Q: An asparagine sits in a loop of our target, an ATP-binding protein from Microbacterium. What does an antibody Fv need to fit the surface around it?

The target sequence: MEIRIGIANTGRELNFETSESAETVRASVAKALDASASHVSFADSKGNSYIVPTASLAYVELGTEEARRIGFVG

The starting Fv: VH: QVQLVQSGAEVKKPGASVKVSCKASGYTFTRSSINWVRQAPRQGLEWMGMIIPSFGLARYAQKFKDRVTMTRDTSTSTVYMELSSLRSEDTAVYYCARYGKDPRTGKQKAYWGQGTLVTVSS VL: DIVMTQTPLSLSVTPGQPASISCRSSESLLLFDDISLLYWYLHKPGQPPQLLIYLASDRASGVPDRFSGSGSGTDFTLKISRVEAEDVGVYYCMQAHGSDVTFGGGTKVEIK

Predicted starting complex, target first:
């Protein structure tokens, strides 16, 4: 599943493949915000870790865009 | 044209609550966090928190954590900030703001609402 | 919380002369060892704040090149090479690295 993470105030986007479910990712973000954590960690399907300051988190998009890209050339 | 339009000024008594709206247009609403910043008379800028519209999740500044709630409605592209248990020191102009790329230059720009004056007086 | 300390508290500048504003953070603002999450704003009365500099040194859209930012980690400077009448207002540094976003106390810039 493709994940896109917008970094607020930087104009940057992290874009990678994750094996986690959308529900798991949302729960991870909610837990970090509830705990007032300074950073949220995301993992890709290759084991890389991405650490984003919670104050800089603009959006997290999870989707079946990977499946749409396979079925739609363009 | 990116635009943030806030609800009008409010006068409240101590102990009441206020809910300020901020309607966004001209960009993909779920692609940007919305921040709330206030300025009391003769004081500096103070960050209150932010909301991530894609998840509807918010992060609150520690000072306001017990009194502030931020929500959004994706069908109307609107965010809300509600501040409860108002005190006289909560008299301020309240702004919503987002940061985004200016497509003309490729550089960042801050987009602010016009501000909402909230007056708390007996 | 990351405390942001600005100096000086105010400047009175002859038009056409340079101005320099210092901002120090109580903790490092580095992300990925190369990006400082430090921002400069100008706030004029009756207007929303205006973003001048992002990521310590990048000029925001529409900002004249007489504004420059420098520094990394904990020490930052905003310079105005030639102050103009339109530059009057209160300048704030802001950090977005910590658990809370925090602003410096502000530096008021006036024309002599």
């Amino acid at each position: 599943m493709e994940i896109r993470i917008g970094i607020a105030n930087t104009g940057r986007e992290l874009n990678f493949e994750t094996s986690e479910s959308a529900e798991t990712v949302r729960a991870s973000v909610a837990k970090a915000l509830d705990a007032s954590a300074s950073h949220v960690s995301f993992a890709d399907s290759k084991g890389n870790s991405y650490i984003v300051p919670t104050a800089s988190l603009a959006y997290v998009e999870l989707g079946t865009e990977e499946a749409r890209r396979i079925g739609f050339v363009g | 044209q990116v635009q943030l339009v806030q609800s009008g000024a409010e006068v409240k008594k101590p102990g009441a609550s206020v809910k300020v709206s901020c309607k966004a247009s001209g960009y993909t609403f779920t692609r940007s966090s919305i921040n709330w910043v206030r300025q009391a008379p003769r004081q500096g800028l103070e960050w209150m928190g932010m909301i991530i519209p894609s998840f509807g999740l918010a992060r609150y500044a520690q000072k306001f954590k017990d009194r502030v709630t931020m929500t959004r409605d994706t069908s109307t592209s609107t965010v809300y900030m509600e501040l409860s248990s108002l005190r006289s020191e909560d008299t301020a102009v309240y702004y919503c703001a987002r940061y985004g790329k200016d497509p003309r230059t490729g550089k960042q720009k801050a987009y602010w609402g016009q501000g909402t004056l909230v007056t708390v007086s007996s | 919380d990351i405390v942001m300390t600005q100096t000086p508290l105010s400047l009175s500048v002859t038009p056409g002369q340079p101005a320099s504003i210092s901002c120090r953070s109580s903790e490092s603002l580095l992300l990925f060892d190369d990006i400082s999450l430090l921002y400069w704003y100008l706030h004029k009365p009756g207007q929303p704040p205006q973003l001048l500099i992002y990521l310590a040194s990048d000029r925001a859209s529409g900002v004249p090149d007489r504004f420059s930012g420098s520094g990394s980690g904990t020490d930052f400077t905003l310079k105005i090479s030639r102050v103009e009448a339109e530059d009057v207002g209160v300048y704030y540094c802001m950090q977005a690295h910590g658990s809370d976003v925090t602003f410096g106390g502000g530096t008021k810039v006036e024309i002599k």

A: Every structure and outcome here is a prediction, with no affinity measurement behind it. Binder residues are marked HC for heavy chain or LC for light chain, numbered sequentially along each, and unmarked residues are the target's. Each variant is built on the best design so far, the template, and compared with it.

Q: Is LC A96V bad news for binding?

A: Neither good nor bad, as predicted, so the template stays. Valine adds a branched side chain in CDR-L3, but neither design has a reliable pose from which to read contacts.

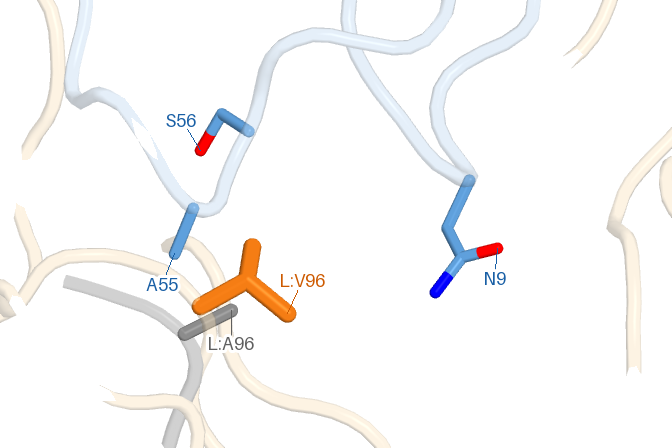
LC A96V with Asn9, Ala55 and Ser56, showing the old side chain in gray, the new in orange and target residues in blue. In every panel, a dashed line is a polar contact in that particular model; the description keeps to bonds found in a majority of the models.

Q: Does HC R59W reduce affinity for the target?

A: Yes, predicted affinity decreases. CDR-H2 trades a flexible positive side chain for a bulky aromatic one, though the docking is too uncertain to say why that hurts.

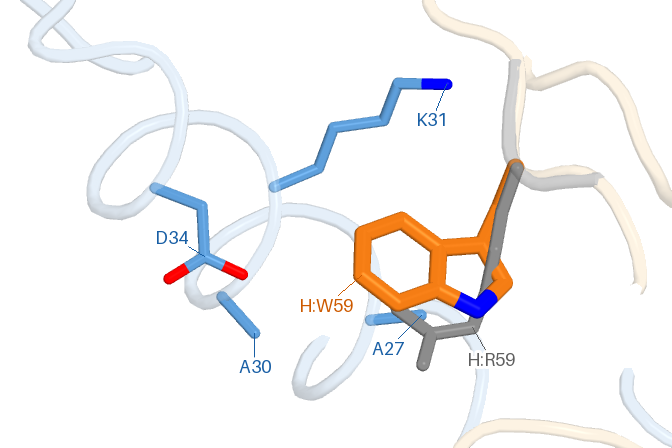
HC R59W with Ala27, Ala30, Lys31 and Asp34, the old binder laid onto the new pose.

Q: Which binds more tightly, HC R31E/L57F or the template?

A: The template is expected to. A charge reverses in CDR-H1 and a ring enters CDR-H2, and neither effect can be separated out or tied to a dependable pose.

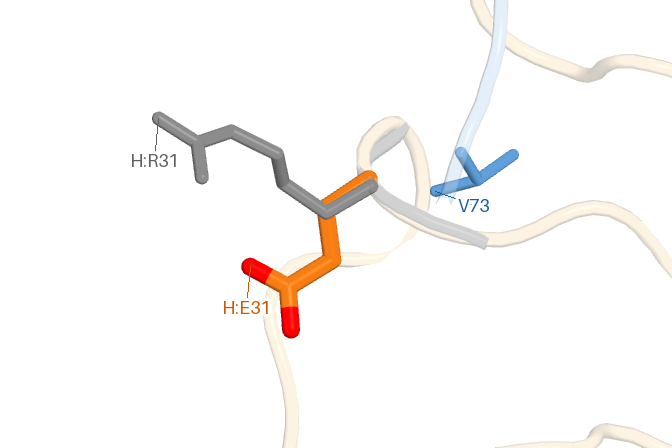
HC R31E with Val73, the old binder superimposed on the new pose.

Q: Is HC S33A/LC H97F bad news?

A: Yes, for predicted binding. Both changes remove polar groups, in CDR-H1 and CDR-L3, but with the binder's placement unsettled, no particular lost bond can be blamed.

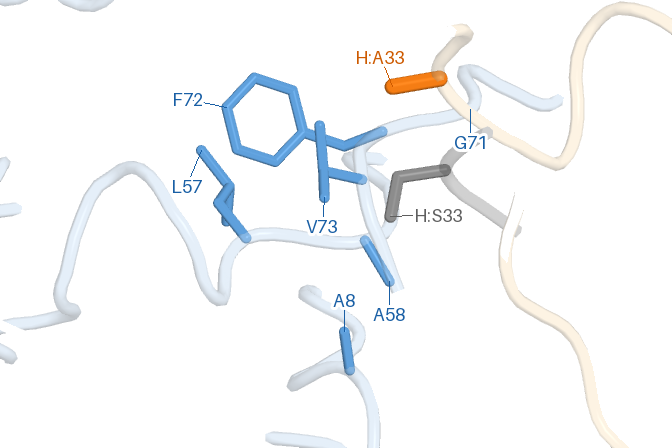
HC S33A with Ala8, Leu57, Ala58 and Phe72.

Q: Does HC I52W lower affinity?

A: Yes, computed affinity drops. Tryptophan may be too large for this CDR-H2 position, although there are no trustworthy contacts to confirm that.

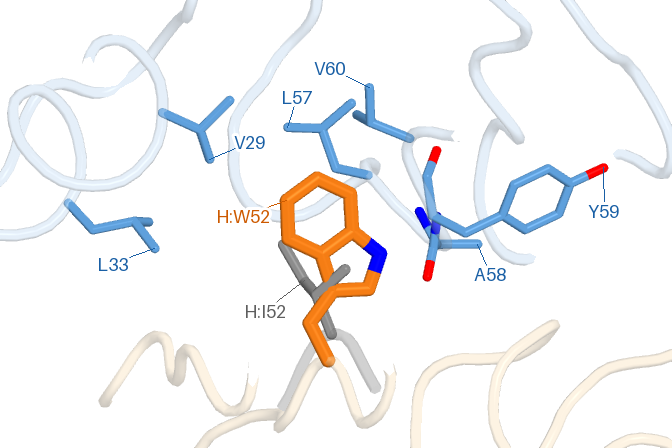
HC I52W with Val29, Leu33, Leu57 and Val60.

Q: Compare HC Q108M with the template: which holds tighter?

A: Neither; they look equivalent in the predictions, and the change is left behind. CDR-H3 swaps an amide for a thioether of similar reach, and the pose remains unresolved.

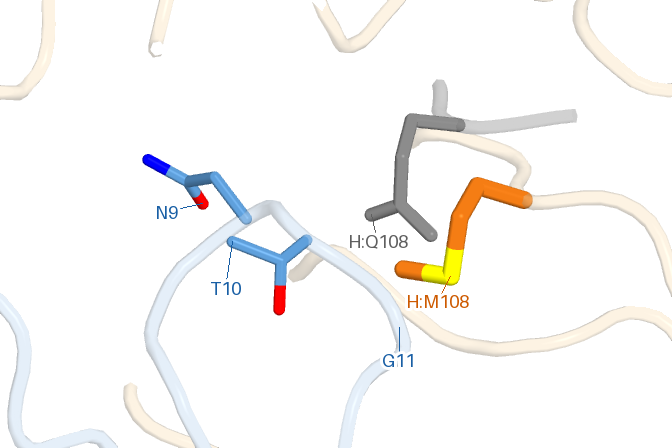
HC Q108M with Asn9, Thr10 and Gly11.

Q: Would HC S32R/LC Y39H be bad for binding?

A: Yes, modelled binding is weaker. CDR-H1 gains a long charged side chain and CDR-L1 gets a smaller ring. Without a credible pose, the cause stays open.

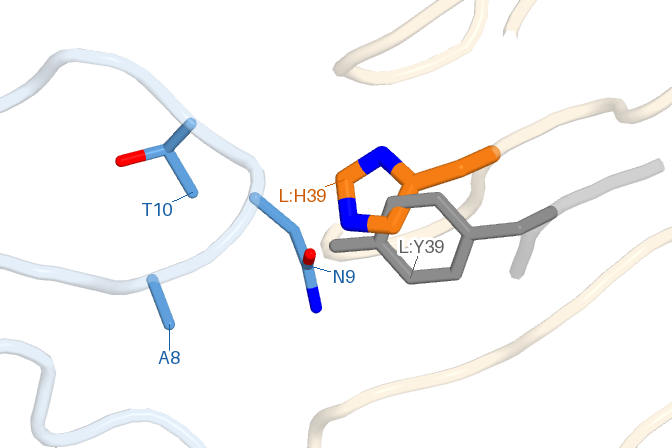
LC Y39H with Ala8, Asn9 and Thr10.

Q: Does HC F55L/LC A96S reduce affinity?

A: No, predicted affinity increases, and this becomes the template. A well-defined pose now appears. HC Leu55 in CDR-H2 rests against Val29 on a helix and Val60 on a strand, while its backbone hydrogen-bonds to Arg26. LC Ser96 bonds to Ser56 through both backbone and side chain.

Leucine may fit between the valines better than a rigid ring, and serine supplies a hydroxyl that alanine and valine lack. Since they arrive together, neither gets sole credit.

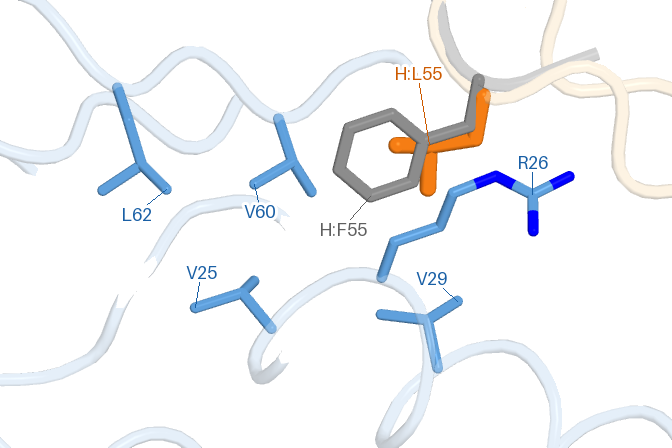
HC F55L with Val25, Arg26, Val29, Val60 and Leu62.

Q: Which binds more tightly, LC L31T or this template?

A: They are predicted to be about equal, so leucine stays. LC Leu31 in CDR-L1 touches Pro53, whereas threonine finds no lasting partner.

Elsewhere, HC Arg59 shifts from Ser36 to Thr54 and Ala55, HC Gln108 gains a bond to the Thr10 backbone, and LC Phe32 leaves Leu14. These gains and losses may cancel.

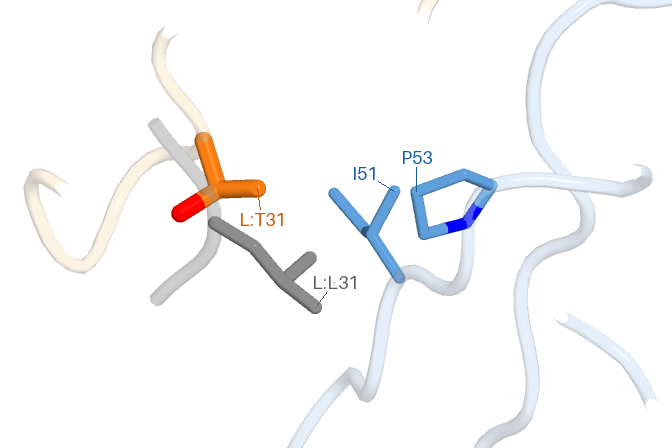
LC L31T with Ile51 and Pro53.

Q: Is HC Q108M bad news on the present template?

A: No, computed binding holds about steady, and glutamine is retained. It lies against Thr10, while methionine spreads along Asn9, Thr10 and Gly11. Touching more of this loop brings no evident benefit.

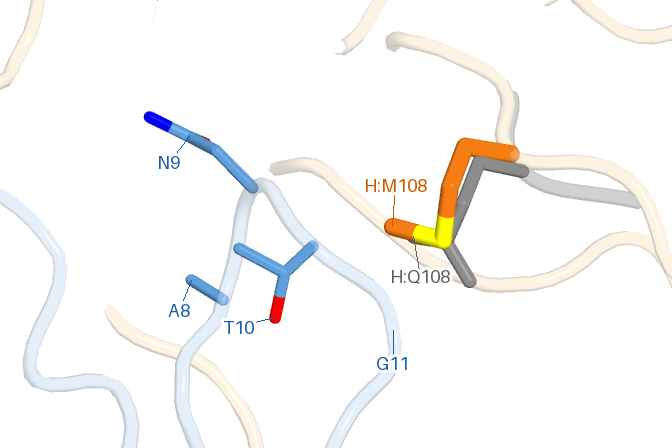
HC Q108M with Ala8, Asn9, Thr10 and Gly11.

Q: Does LC I35L cost any affinity?

A: No, predicted affinity rises greatly, and the change is carried forward. Both side chains meet Arg12 from CDR-L1, and HC Arg59 loses its bond to the Ser36 backbone, so the contacts don't explain the gain. Branching farther from the backbone might suit the binder's loop better.

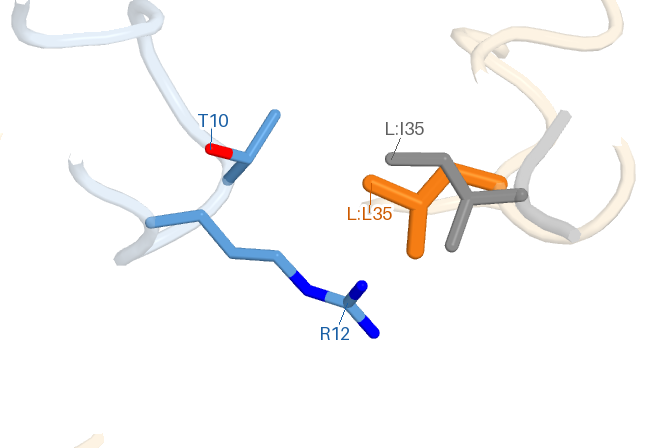
LC I35L with Thr10 and Arg12.

Q: Between LC D100T and the template, which binds tighter?

A: The variant, by prediction, and it becomes the template. The CDR-L3 aspartate has no stable target contact, and threonine only grazes Ala55. The salt bridge from LC Asp34 to Arg12 also disappears. Removing an unpaired charge near the interface may help, but the contacts offer little explanation.

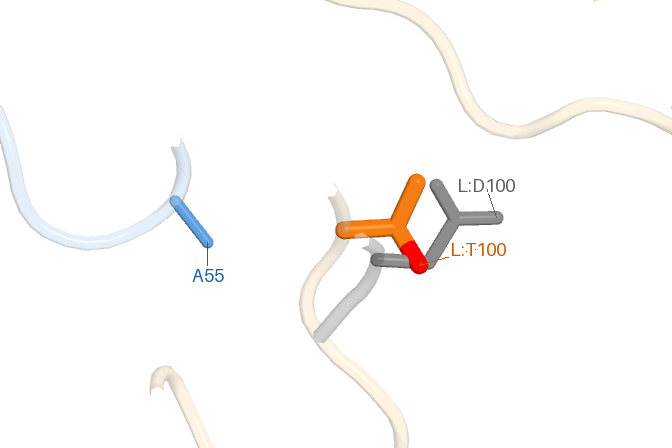
LC D100T with Ala55.

Q: Is HC S33Y/I52L bad news for binding?

A: Yes, very bad in the predictions. In the template, HC Ser33 sits against Ala58 with a backbone-to-backbone hydrogen bond, and HC Ile52 leans on Leu57. The variant no longer docks reliably. Tyrosine could crowd that close approach to the target's strand, though the leucine may contribute too.

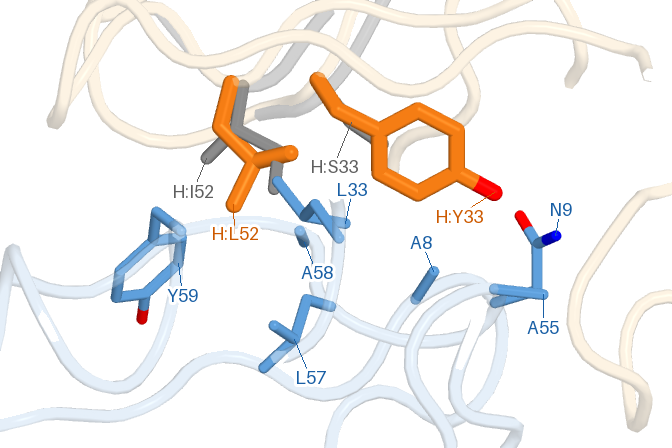
HC S33Y/I52L with Ala8, Asn9, Leu57, Ala58 and Tyr59.

Q: Does HC R31W reduce affinity?

A: Yes, modelled affinity falls sharply. HC Arg31 lies along Tyr59 and forms a salt bridge with Glu61. Tryptophan touches both but cannot pair with the charge. The bridge therefore seems valuable, even though it puts the arginine near the positive Arg4.

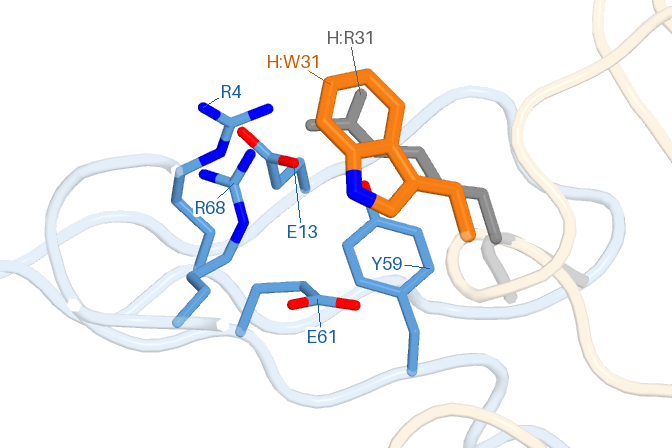
HC R31W with Arg4, Tyr59 and Glu61.

Q: Compare LC L55H with the template: which is tighter?

A: The template, by a wide predicted margin. LC Leu55 in CDR-L2 rests on Thr10, and histidine keeps that contact while bonding to the Asn9 backbone. LC Asp34 regains its Arg12 bridge, LC Leu35 reaches Thr10 and LC Ser99 meets Ser38, but LC Ser96 loses its side-chain bond to Ser56.

That loss, or the cost of taking a polar ring out of water, may outweigh the additions.

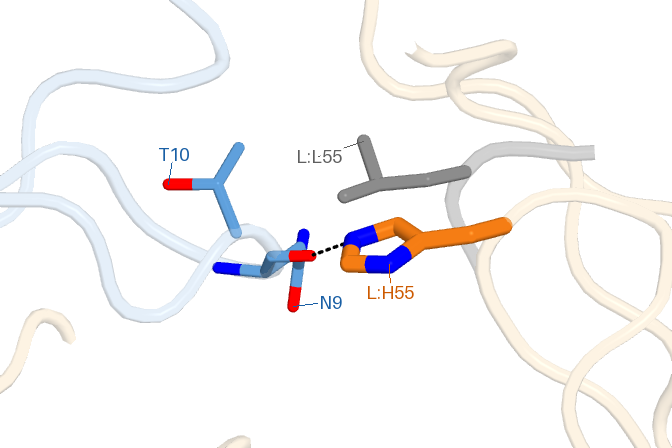
LC L55H with Asn9 and Thr10.

Q: Would HC Q108L be bad news?

A: Yes, expected binding is far weaker. In this template, glutamine contacts Asn9 and Thr10 and hydrogen-bonds to Asn9 and the Gly11 backbone. Leucine only touches Asn9, though HC Lys101 now meets Gly11 and LC Ser96 bonds to Asn9.

Methionine is tolerated on earlier templates without an amide, so leucine's shorter, branched shape may matter as much as the missing bonds.

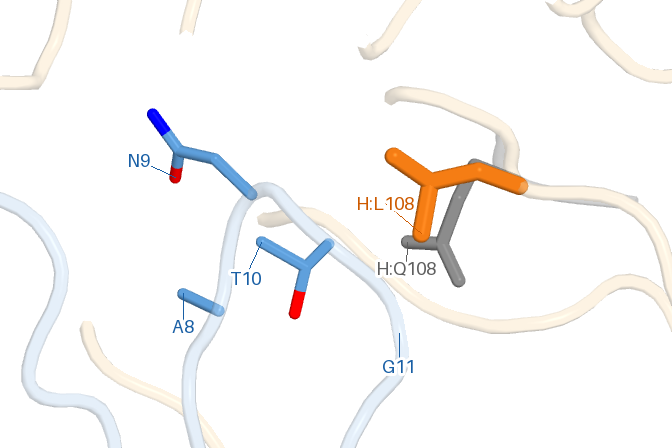
HC Q108L with Ala8, Asn9, Thr10 and Gly11.

Q: Does HC S32K/LC S96A lower affinity?

A: Yes, predicted affinity drops steeply, and the pose becomes uncertain. In the template, HC Ser32 just brushes Ala58 and Tyr59, while LC Ser96 touches Ala55 and bonds to Ser56. Losing the LC hydroxyl is a plausible cause, but so is fitting a long, charged lysine into CDR-H1.

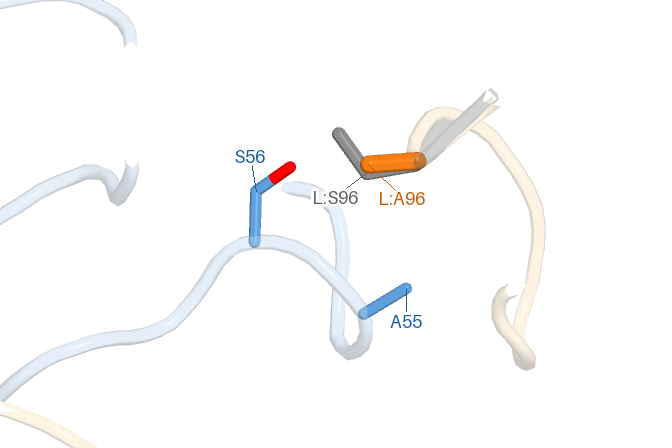
LC S96A with Ala55 and Ser56.

Q: Which binds more tightly, LC L31Y or the template?

A: The variant is predicted to, and it is kept. Leucine here contacts Ile7 and Pro53. Tyrosine keeps both, extends over Ile51 and Val52, and hydrogen-bonds to the Ile51 backbone.

Since threonine earlier does about as well as leucine, the benefit probably requires a side chain large enough to cover this hydrophobic strand surface and reach its backbone.

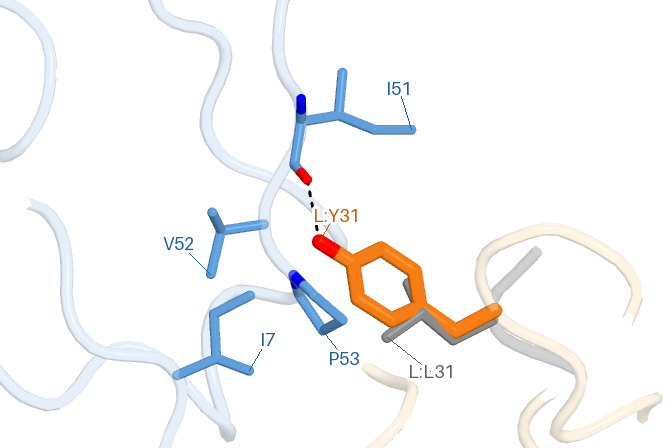
LC L31Y with Ile7, Ile51, Val52 and Pro53.

Q: Which design is best overall?

A: The one carrying HC F55L and LC L31Y/I35L/A96S/D100T, which is predicted to bind far better than the start.

Its sequence: VH: QVQLVQSGAEVKKPGASVKVSCKASGYTFTRSSINWVRQAPRQGLEWMGMIIPSLGLARYAQKFKDRVTMTRDTSTSTVYMELSSLRSEDTAVYYCARYGKDPRTGKQKAYWGQGTLVTVSS VL: DIVMTQTPLSLSVTPGQPASISCRSSESLLYFDDLSLLYWYLHKPGQPPQLLIYLASDRASGVPDRFSGSGSGTDFTLKISRVEAEDVGVYYCMQSHGSTVTFGGGTKVEIK

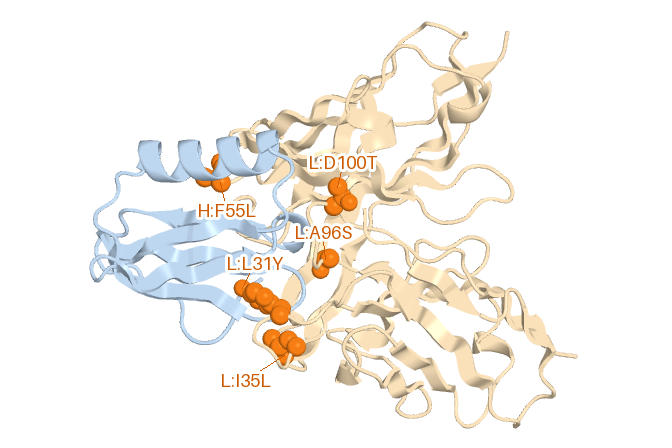
The whole final complex, target pale blue and binder pale orange, with side chains that differ from the start as orange spheres.

Q: What does this target want from a binder?

A: The predictions favor aliphatic side chains on its hydrophobic face: HC Leu55 and HC Leu57 around Val29, and HC Ile52 against target Leu57. Along the nearby strand, they favor a small HC Ser33 pairing backbones with Ala58 and a positive HC Arg31 opposite Glu61. LC Ser96 offers a hydroxyl to Ser56, and LC Gly98 pairs backbones with Ala55.

They also favor an aromatic LC Tyr31 over Ile51 and Pro53, LC Leu35 beside Arg12, and a neutral LC Thr100. The Asn9 loop is held by LC Tyr39, HC Tyr99, LC Leu55 and a long, slender HC Gln108.

They disfavor tryptophan at HC 31, 52 or 59, histidine at LC 55 and leucine at HC 108. Enlarging HC Ser32 or HC Ser33 also looks risky, though that evidence, like the case for HC Leu55 and LC Ser96, comes from paired changes.